# Mutating a minibinder against a DUF3887 domain-containing protein

The target is a DUF3887 domain-containing protein from Planktosalinus.

Target sequence: MKQVSPFLMLLFLVTSFTYSQTFKIDSANFDELIAQVYGERAQDLIYKDSKVLETYKSILNRLEIIKSSEEVKGDYQFLSTVPSYKPLNQVFSPKNFNPYNYKMDFFRKDETVYYVVDNTEYVILIKPLK

Starting binder sequence: QRRRRRRREEEEEMSKSRKKKQALAIILNMIIDTLKTMYYQELEEDGDDEDGKEEIKSLKKSIEKLEKEYDEIMEEIEEEEEEEEKEKE

This is the structural model for those sequences.
Amino acid sequence: MKQVSPFLMLLFLVTSFTYSQTFKIDSANFDELIAQVYGERAQDLIYKDSKVLETYKSILNRLEIIKSSEEVKGDYQFLSTVPSYKPLNQVFSPKNFNPYNYKMDFFRKDETVYYVVDNTEYVILIKPLK
Amino acid sequence: QRRRRRRREEEEEMSKSRKKKQALAIILNMIIDTLKTMYYQELEEDGDDEDGKEEIKSLKKSIEKLEKEYDEIMEEIEEEEEEEEKEKE
Repeated sequence: MKQVSPFLMLLFLVTSFTYSQTFKIDSANFDELIAQVYGERAQDLIYKDSKVLETYKSILNRLEIIKSSEEVKGDYQFLSTVPSYKPLNQVFSPKNFNPYNYKMDFFRKDETVYYVVDNTEYVILIKPLK
Repeated sequence: QRRRRRRREEEEEMSKSRKKKQALAIILNMIIDTLKTMYYQELEEDGDDEDGKEEIKSLKKSIEKLEKEYDEIMEEIEEEEEEEEKEKE
């Protein structure tokens, strides 16, 4: 079968629909996100050292939230198993997620780390440092 | 009756304090991991450079200070947990 009719190719495309939507955390929210977690310790732990501050800001550049109809094809961890400052007690959304509230693997060097949000289509991924 | 209510309020306050210490321990662990990442990056890039050696020394000192605070918090949490277990015996 060396050629497939245009009609069969179109039908095949329609039946193969998947979707994916990517959300980024706005870097303008950094100060609020840090304050929610570190509170009065934000100044001495984060802001006083510019390298620490830059490293923490860079986490937002490597972090994405994906809403997808397909399951993660590799290794992942459920978000509910990640230690946090405040447990997630409400419906997850990209707008209410604070990555600094979780002890995630932000600094993996050689691969992307995936966290599946329990009972949702959301996946949080963190790209490697390089 | 009043003595039972006071004891219950004291137990609730201690549980709240322990949860706050546990949250602080998580925060400290997160910043310690960040500093260690920076420390290893500096070692990998240029451990021979004079400016690099000074930064590595500063990072190591900061890590040691925060690890000490973390260890102290964890000891307090463990002591409170052991005291609660003794009360159940």

Every structure here is predicted, and every binding outcome is computed from those structures rather than measured.

Trial 1. Leu35→Phe, Gln41→Ser and Glu55→Arg together are strongly disfavored by the calculation, so the starting design remains the parent sequence, the one on which new mutations are made. In the binder's first helix, Leu35 rests against target Val52 and Gln41 grazes target Leu129, while Glu55 in the second helix forms a salt bridge with target Lys51. The variant cannot be placed reliably on the target. Repulsion between arginine and lysine, or crowding by phenylalanine, could be responsible, but the effects cannot be separated.

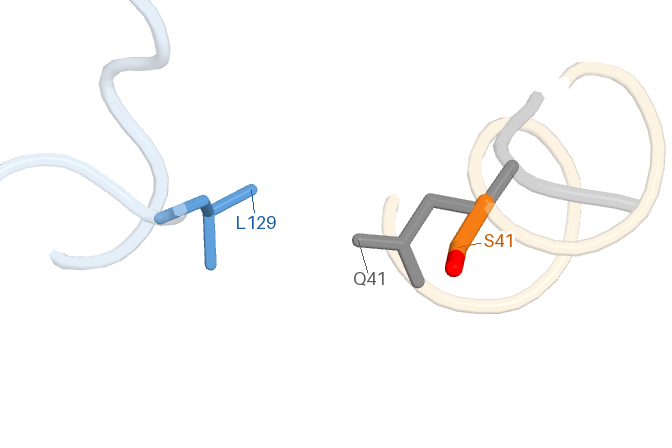
Gln41→Ser near target Leu129, with the variant overlaid on the parent's pose; the old side chain is gray, the new one orange and the target's residues blue. Here and below, any dashes link polar atoms that lie close in one sampled model; the text goes by what most predictions agree on, which may be fewer bonds.

Trial 2. Leu35→Ile leaves predicted affinity about the same and is not kept. Either side chain lies against target Val52, and binder Ile26 gains a contact with target Tyr85. Isoleucine matches leucine in size and hydrophobicity, and the site appears to tolerate its different branching.

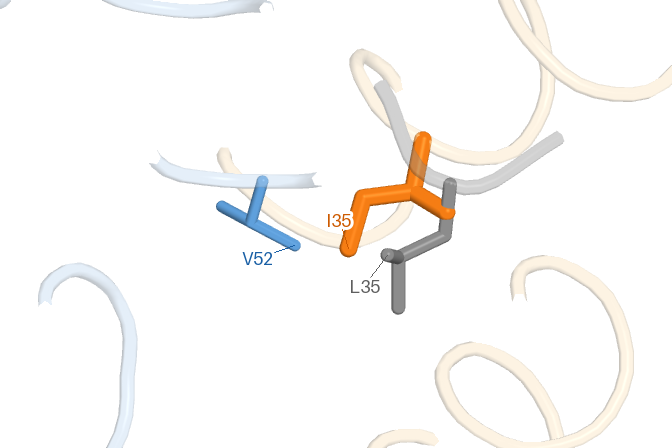
Leu35→Ile beside target Val52.

Trial 3. Glu42→Ala makes little difference to predicted binding, and the parent sequence stands. This first-helix glutamate forms a salt bridge with target Lys51, whereas alanine makes no lasting contact. Binder Glu55 also fits less closely against Lys51, while binder Ile26 meets target Tyr85. The bridge from position 42 seems dispensable, perhaps because Glu55 still offers the lysine a negative charge.

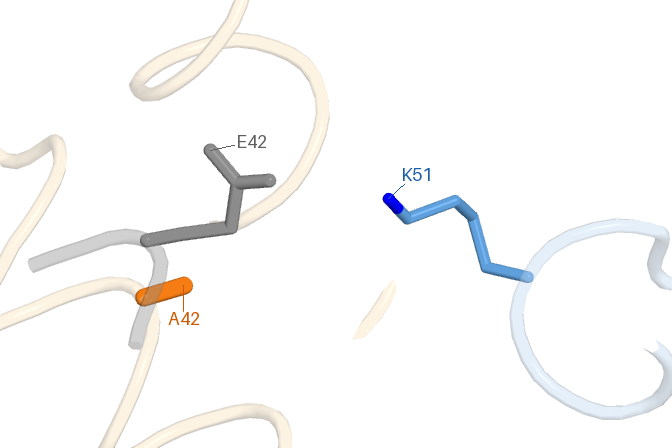
Glu42→Ala with target Lys51.

Trial 4. Leu28→Glu gives a far poorer predicted binder and is discarded. Leu28, in the first helix, only brushes target Leu45, yet with glutamate there the model finds no dependable binding arrangement. A carboxylate is costly to remove from water, so it may be ill suited to this nonpolar neighborhood.

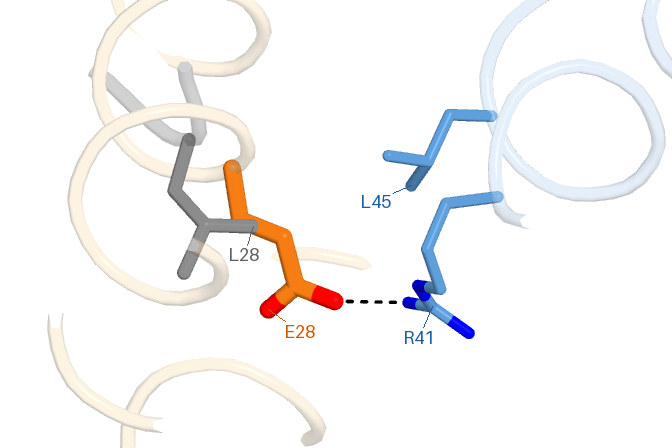
Leu28→Glu with target Arg41 and Leu45.

Trial 5. Glu55→Lys is predicted to weaken binding, so glutamate stays. Glu55 lies along target Lys51 and pairs with its charge; the variant's placement is too uncertain to assign contacts. The likely cause is that an attraction becomes a repulsion, which also fits the arginine variant in trial 1.

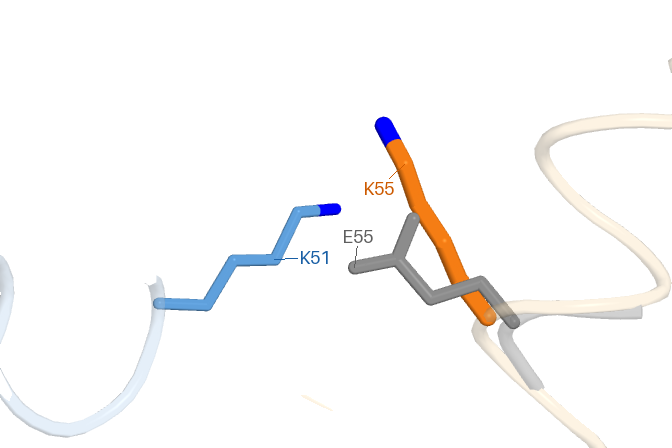
Glu55→Lys near target Lys51, with the variant overlaid on the parent's pose.

Trial 6. Ile27→Val is neither favored nor disfavored by the calculation and is not carried forward. From the first helix, Ile27 touches target Val37, Tyr38 and Tyr85. Valine, one carbon smaller, keeps the tyrosines but loses Val37, and binder Glu55 lies less snugly on target Lys51. This suggests that reaching Val37 adds little.

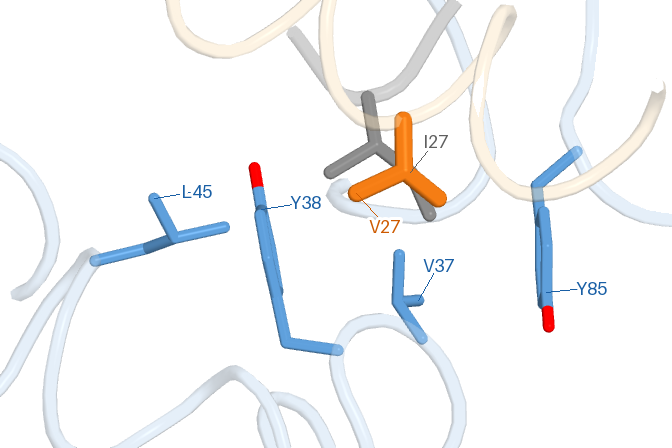
Ile27→Val among target Val37, Tyr38, Leu45 and Tyr85.

Trial 7. With Leu28→Ala, predicted affinity is lower, and the parent sequence is retained. Leucine's light touch on target Leu45 gives way to a complex that cannot be modelled with confidence. Since both alanine and glutamate are disfavored, charge is probably not the whole explanation. Leucine's nonpolar bulk may support the interface or the binder's own fold.

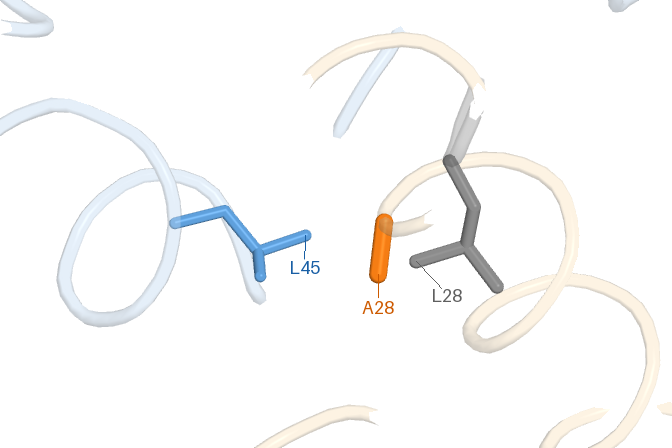
Leu28→Ala next to target Leu45.

Trial 8. The Ile31→Lys variant is expected to be a much weaker binder and is set aside. Ile31 projects from the first helix onto target Leu45 and Tyr56, while the lysine variant has no trustworthy docked position. These leucine and tyrosine surfaces presumably suit a branched hydrocarbon and offer little compensation for burying a positive charge.

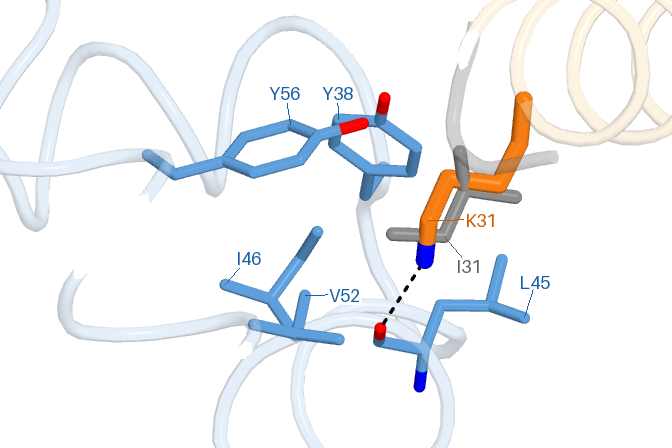
Ile31→Lys among target Tyr38, Leu45, Ile46, Val52 and Tyr56.

Trial 9. Leu66→Tyr leaves predicted binding essentially unchanged and is not adopted. In the second helix, leucine just reaches target Leu45. Tyrosine presses against that residue and forms hydrogen bonds to its backbone and to target Asp49. Binder Ile26 also meets target Tyr85, and binder Glu45 pairs with target Lys109. The added contacts bring no clear gain, possibly because the new hydrogen bonds merely replace bonds to water.

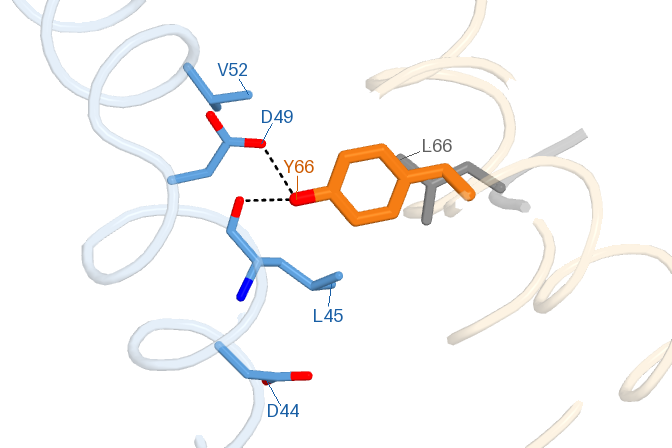
Leu66→Tyr with target Asp44, Leu45, Asp49 and Val52.

Trial 10. Glu44→Leu yields a predicted binder on a par with the parent sequence, which stays in place. Glu44, at the end of the first helix, skims target Lys109, and leucine has no persistent partner. A salt bridge appears between binder Glu45 and Lys109, while another disappears between binder Glu69 and target Arg41. Position 44 appears peripheral.

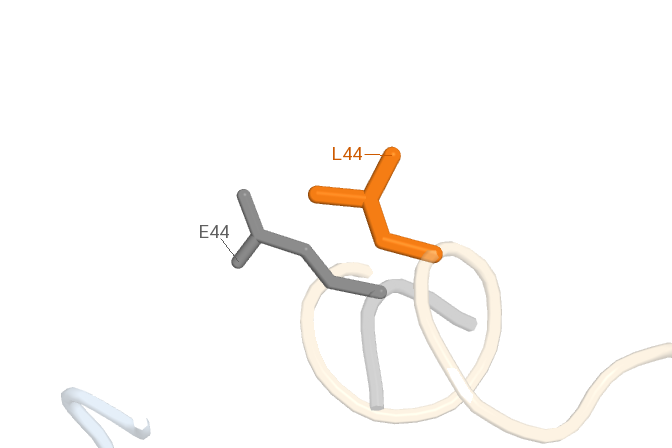
Glu44→Leu, with the parent overlaid on the new pose and no target residue near enough to draw.

Trial 11. Ala23→Asn is predicted to strengthen binding greatly, and this variant becomes the parent sequence. Ala23, in the first helix, sits against target Tyr85, but asparagine holds no consistent contact with the target. Elsewhere, binder Gln41 settles against target Lys109, and binder Glu55 approaches the similarly charged target Glu54. These contacts do not explain so large a gain. A subtle change in how the helix sits is one possibility.

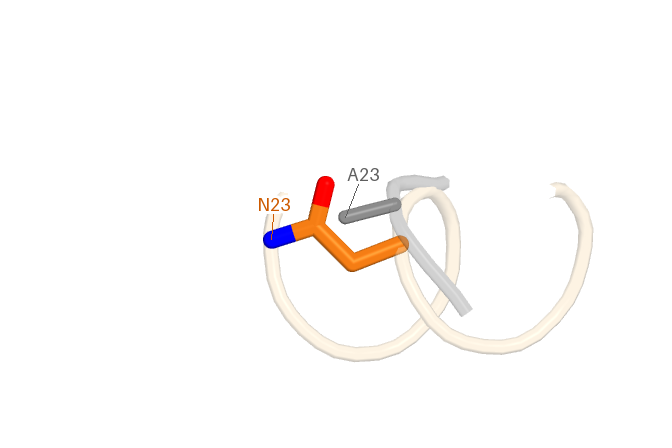
Ala23→Asn, with the earlier binder overlaid on the new pose and no target residue near enough to draw.

Trial 12. Ile26→Gly, Asn29→Asp and Thr37→Leu lower predicted affinity relative to the Asn23 parent sequence, and none is kept. All lie in the first helix. Glycine gives up most of Ile26's contact with target Tyr85, Asp29 gains a salt bridge to target Lys103 where asparagine had no regular partner, and Leu37 meets target Phe107 as threonine did. Lost packing and glycine's tendency to loosen helices may outweigh the new bridge, though no mutation is tested alone.

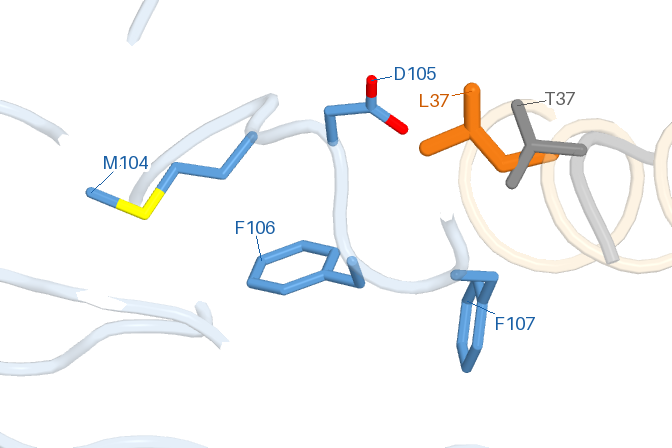
Thr37→Leu with target Met104, Asp105, Phe106 and Phe107.

Trial 13. Leu66→Tyr, now made alongside Asn23, is disfavored by the calculation, so leucine remains. Leucine lightly touches target Leu45 and Val52; tyrosine leans on Leu45 without the hydrogen bonds of trial 9. Binder Met38 and Glu44 gain contacts with target Lys51 and Lys109, respectively, but binder Leu28 loses target Leu45, and binder Ile31 loses target Tyr38 and Ile46. The ring may displace useful nonpolar packing here, and it helps in neither background.

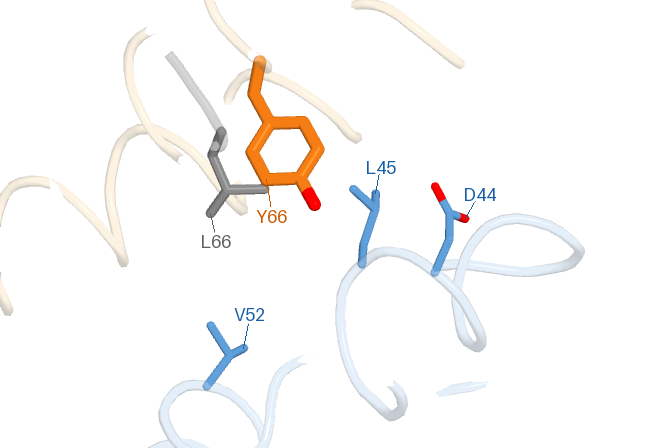
Leu66→Tyr with target Asp44, Leu45 and Val52.

Trial 14. Ile31→Ala is predicted to weaken binding sharply and is dropped. In this parent sequence, Ile31 nestles among target Tyr38, Leu45, Ile46, Val52 and Tyr56, whereas alanine only grazes the tyrosines. Binder Leu35 and Met38 also lose target Thr55 and Phe107, respectively, and new contacts with target Lys51 do not compensate. Taken with trial 8, this points to a pocket that needs both bulk and nonpolar character.

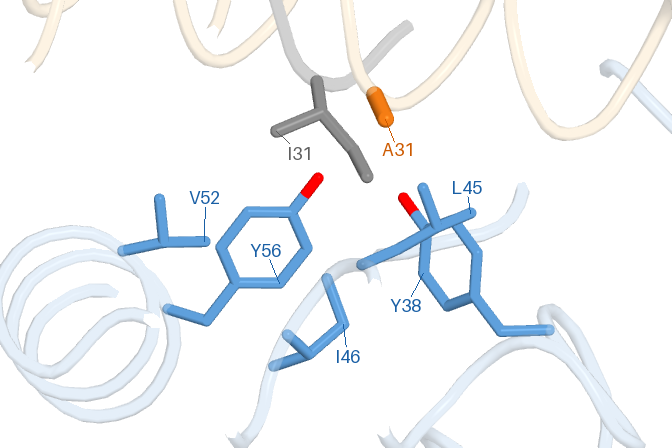
Ile31→Ala among target Tyr38, Leu45, Ile46, Val52 and Tyr56.

Trial 15. Gln41→Glu, Asp46→Arg and Ser58→Asp produce a poorer predicted binder, leaving the parent sequence as it is. Position 41 keeps target Lys109 but loses target Phe107. In the binder's loop, Arg46 lacks aspartate's faint contact with Lys109, and second-helix Asp58 touches target Lys51 as serine did. Binder Glu69 also comes near target Asp44, a like charge. Neither new acid forms a salt bridge with its neighboring lysine, but the decline cannot be assigned to one mutation.

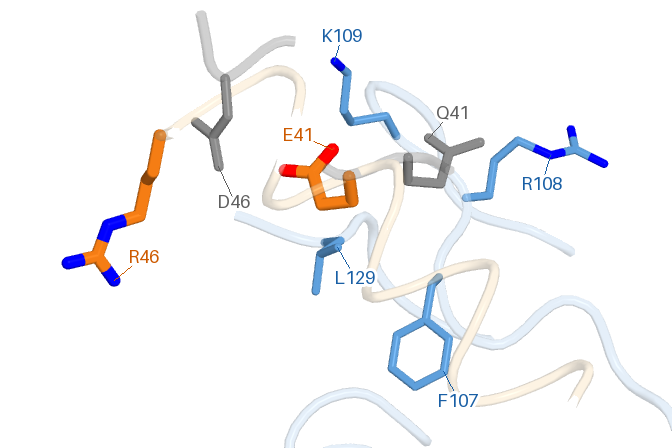
Gln41→Glu and Asp46→Arg with target Phe107, Arg108, Lys109 and Leu129.

Trial 16. With Leu24→Phe, Leu35→Ala and Glu45→Pro, predicted affinity is far lower, and all are discarded. In the parent sequence, first-helix Leu24 lies against target Arg41, Leu35 covers target Val52 and Thr55, and loop residue Glu45 touches target Lys109 near target Asp110. No reliable complex emerges for the variant. A bulkier ring at 24, lost nonpolar surface at 35 or a constrained backbone at 45 could each contribute.

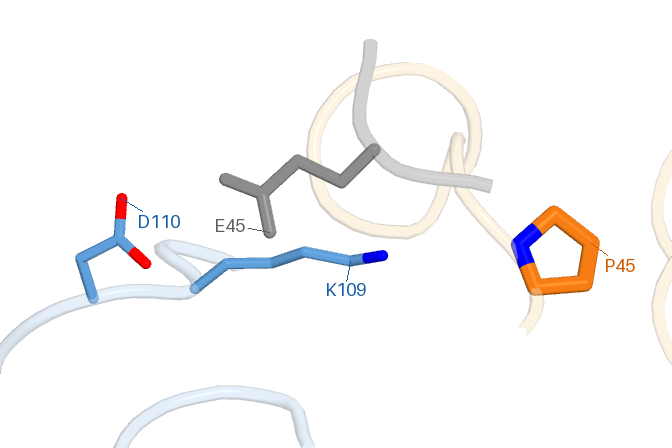
Glu45→Pro near target Lys109 and Asp110, with the variant overlaid on the parent's pose.

Trial 17. Met30→Gln, Thr34→Val and Met38→Leu give a better predicted binder, which becomes the parent sequence. Along the first helix, Gln30 retains target Tyr38 and Tyr85, Val34 retains target Tyr56 and Phe107, and Leu38 retains target Phe107 and Leu129 while losing target Thr55. Binder Ile31 and Ser58 also lose target Val52 and Lys51, respectively. With no partners added, the gain may come from better-matched chemistry: valine replaces a hydroxyl with a methyl beside aromatic rings, and leucine is less flexible than methionine. The credit belongs to the set as a whole.

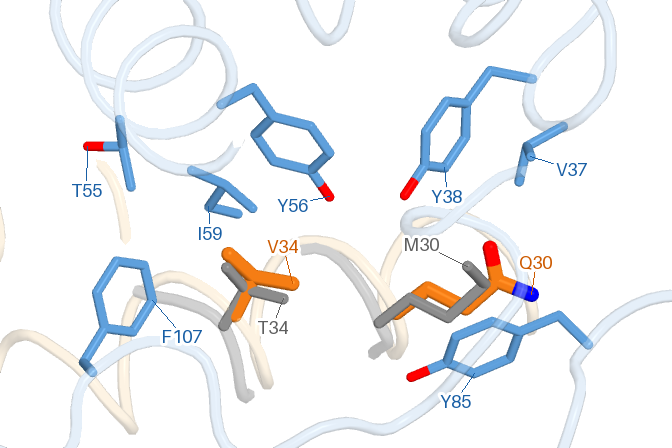
Met30→Gln and Thr34→Val with target Val37, Tyr38, Thr55, Tyr56, Ile59, Tyr85 and Phe107.

Trial 18. Ser62→Arg is heavily disfavored by the calculation, so serine is kept. From the second helix, Ser62 forms a hydrogen bond with target Asp49. Arginine makes a salt bridge there and hydrogen bonds to the backbone of target Asp44 and Leu45, but the binder shifts position. Its Asn23 and Ile27 now touch target Tyr85 and its Asn29 meets target Lys103, while its Gln30 loses Tyr85 and its Ile31 loses target Tyr38 and Ile46. The long side chain seems to gain polar contacts at the expense of central packing.

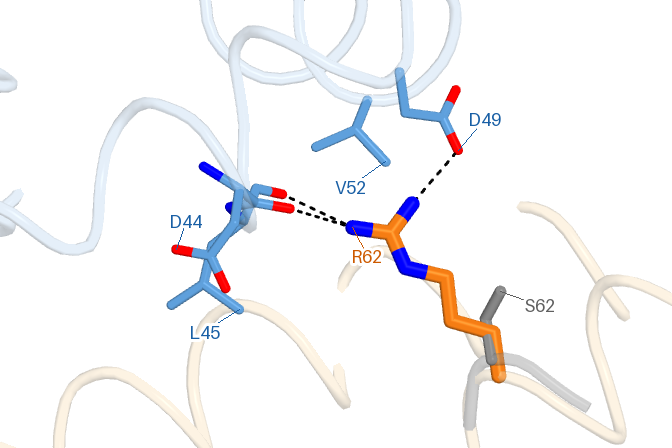
Ser62→Arg with target Asp44, Leu45, Asp49 and Val52, the parent overlaid on the new pose.

The best design overall comes from trial 17. It carries Ala23→Asn, Met30→Gln, Thr34→Val and Met38→Leu, has a confidently modelled interface, and is expected to be a much stronger binder than the starting design.

Final binder sequence: QRRRRRRREEEEEMSKSRKKKQNLAIILNQIIDVLKTLYYQELEEDGDDEDGKEEIKSLKKSIEKLEKEYDEIMEEIEEEEEEEEKEKE

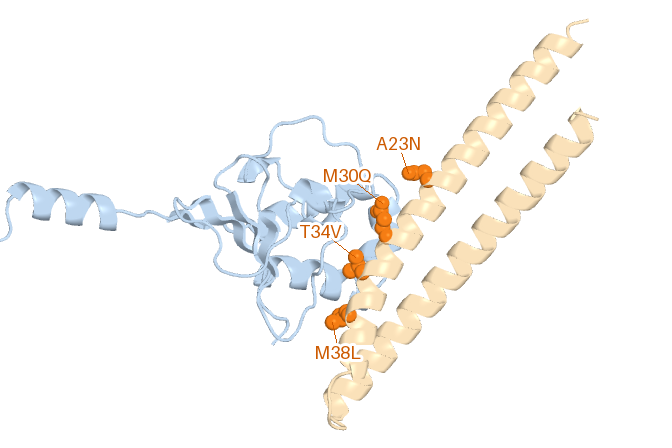
The whole final complex, with the target pale blue, the binder pale orange and side chains that differ from the start as orange spheres.

The predictions favor a binder that lays a largely nonpolar helical face across the target's aromatic and aliphatic side chains. Binder Ile31 is central, meeting target Tyr38, Leu45, Ile46 and Tyr56, with binder Leu28 beside it on Leu45. Both positions call for sizeable hydrophobic residues. Leucine or isoleucine serves at binder position 35, and isoleucine or valine at 27. Gln30, Val34 and Leu38 are favored as a group against the target's tyrosines, Phe107 and Leu129. Asparagine is strongly preferred to alanine at 23, for reasons the contacts leave open.

Around this core, the predictions favor keeping an acid at binder position 55 opposite target Lys51, a small hydrogen-bonding serine at 62 opposite target Asp49, and leucine at 66. They argue against charging or shrinking positions 28 and 31, reversing the charge at 55, and adding large side chains to the second helix that draw Ile31 away from its pocket, even when those side chains make new contacts of their own.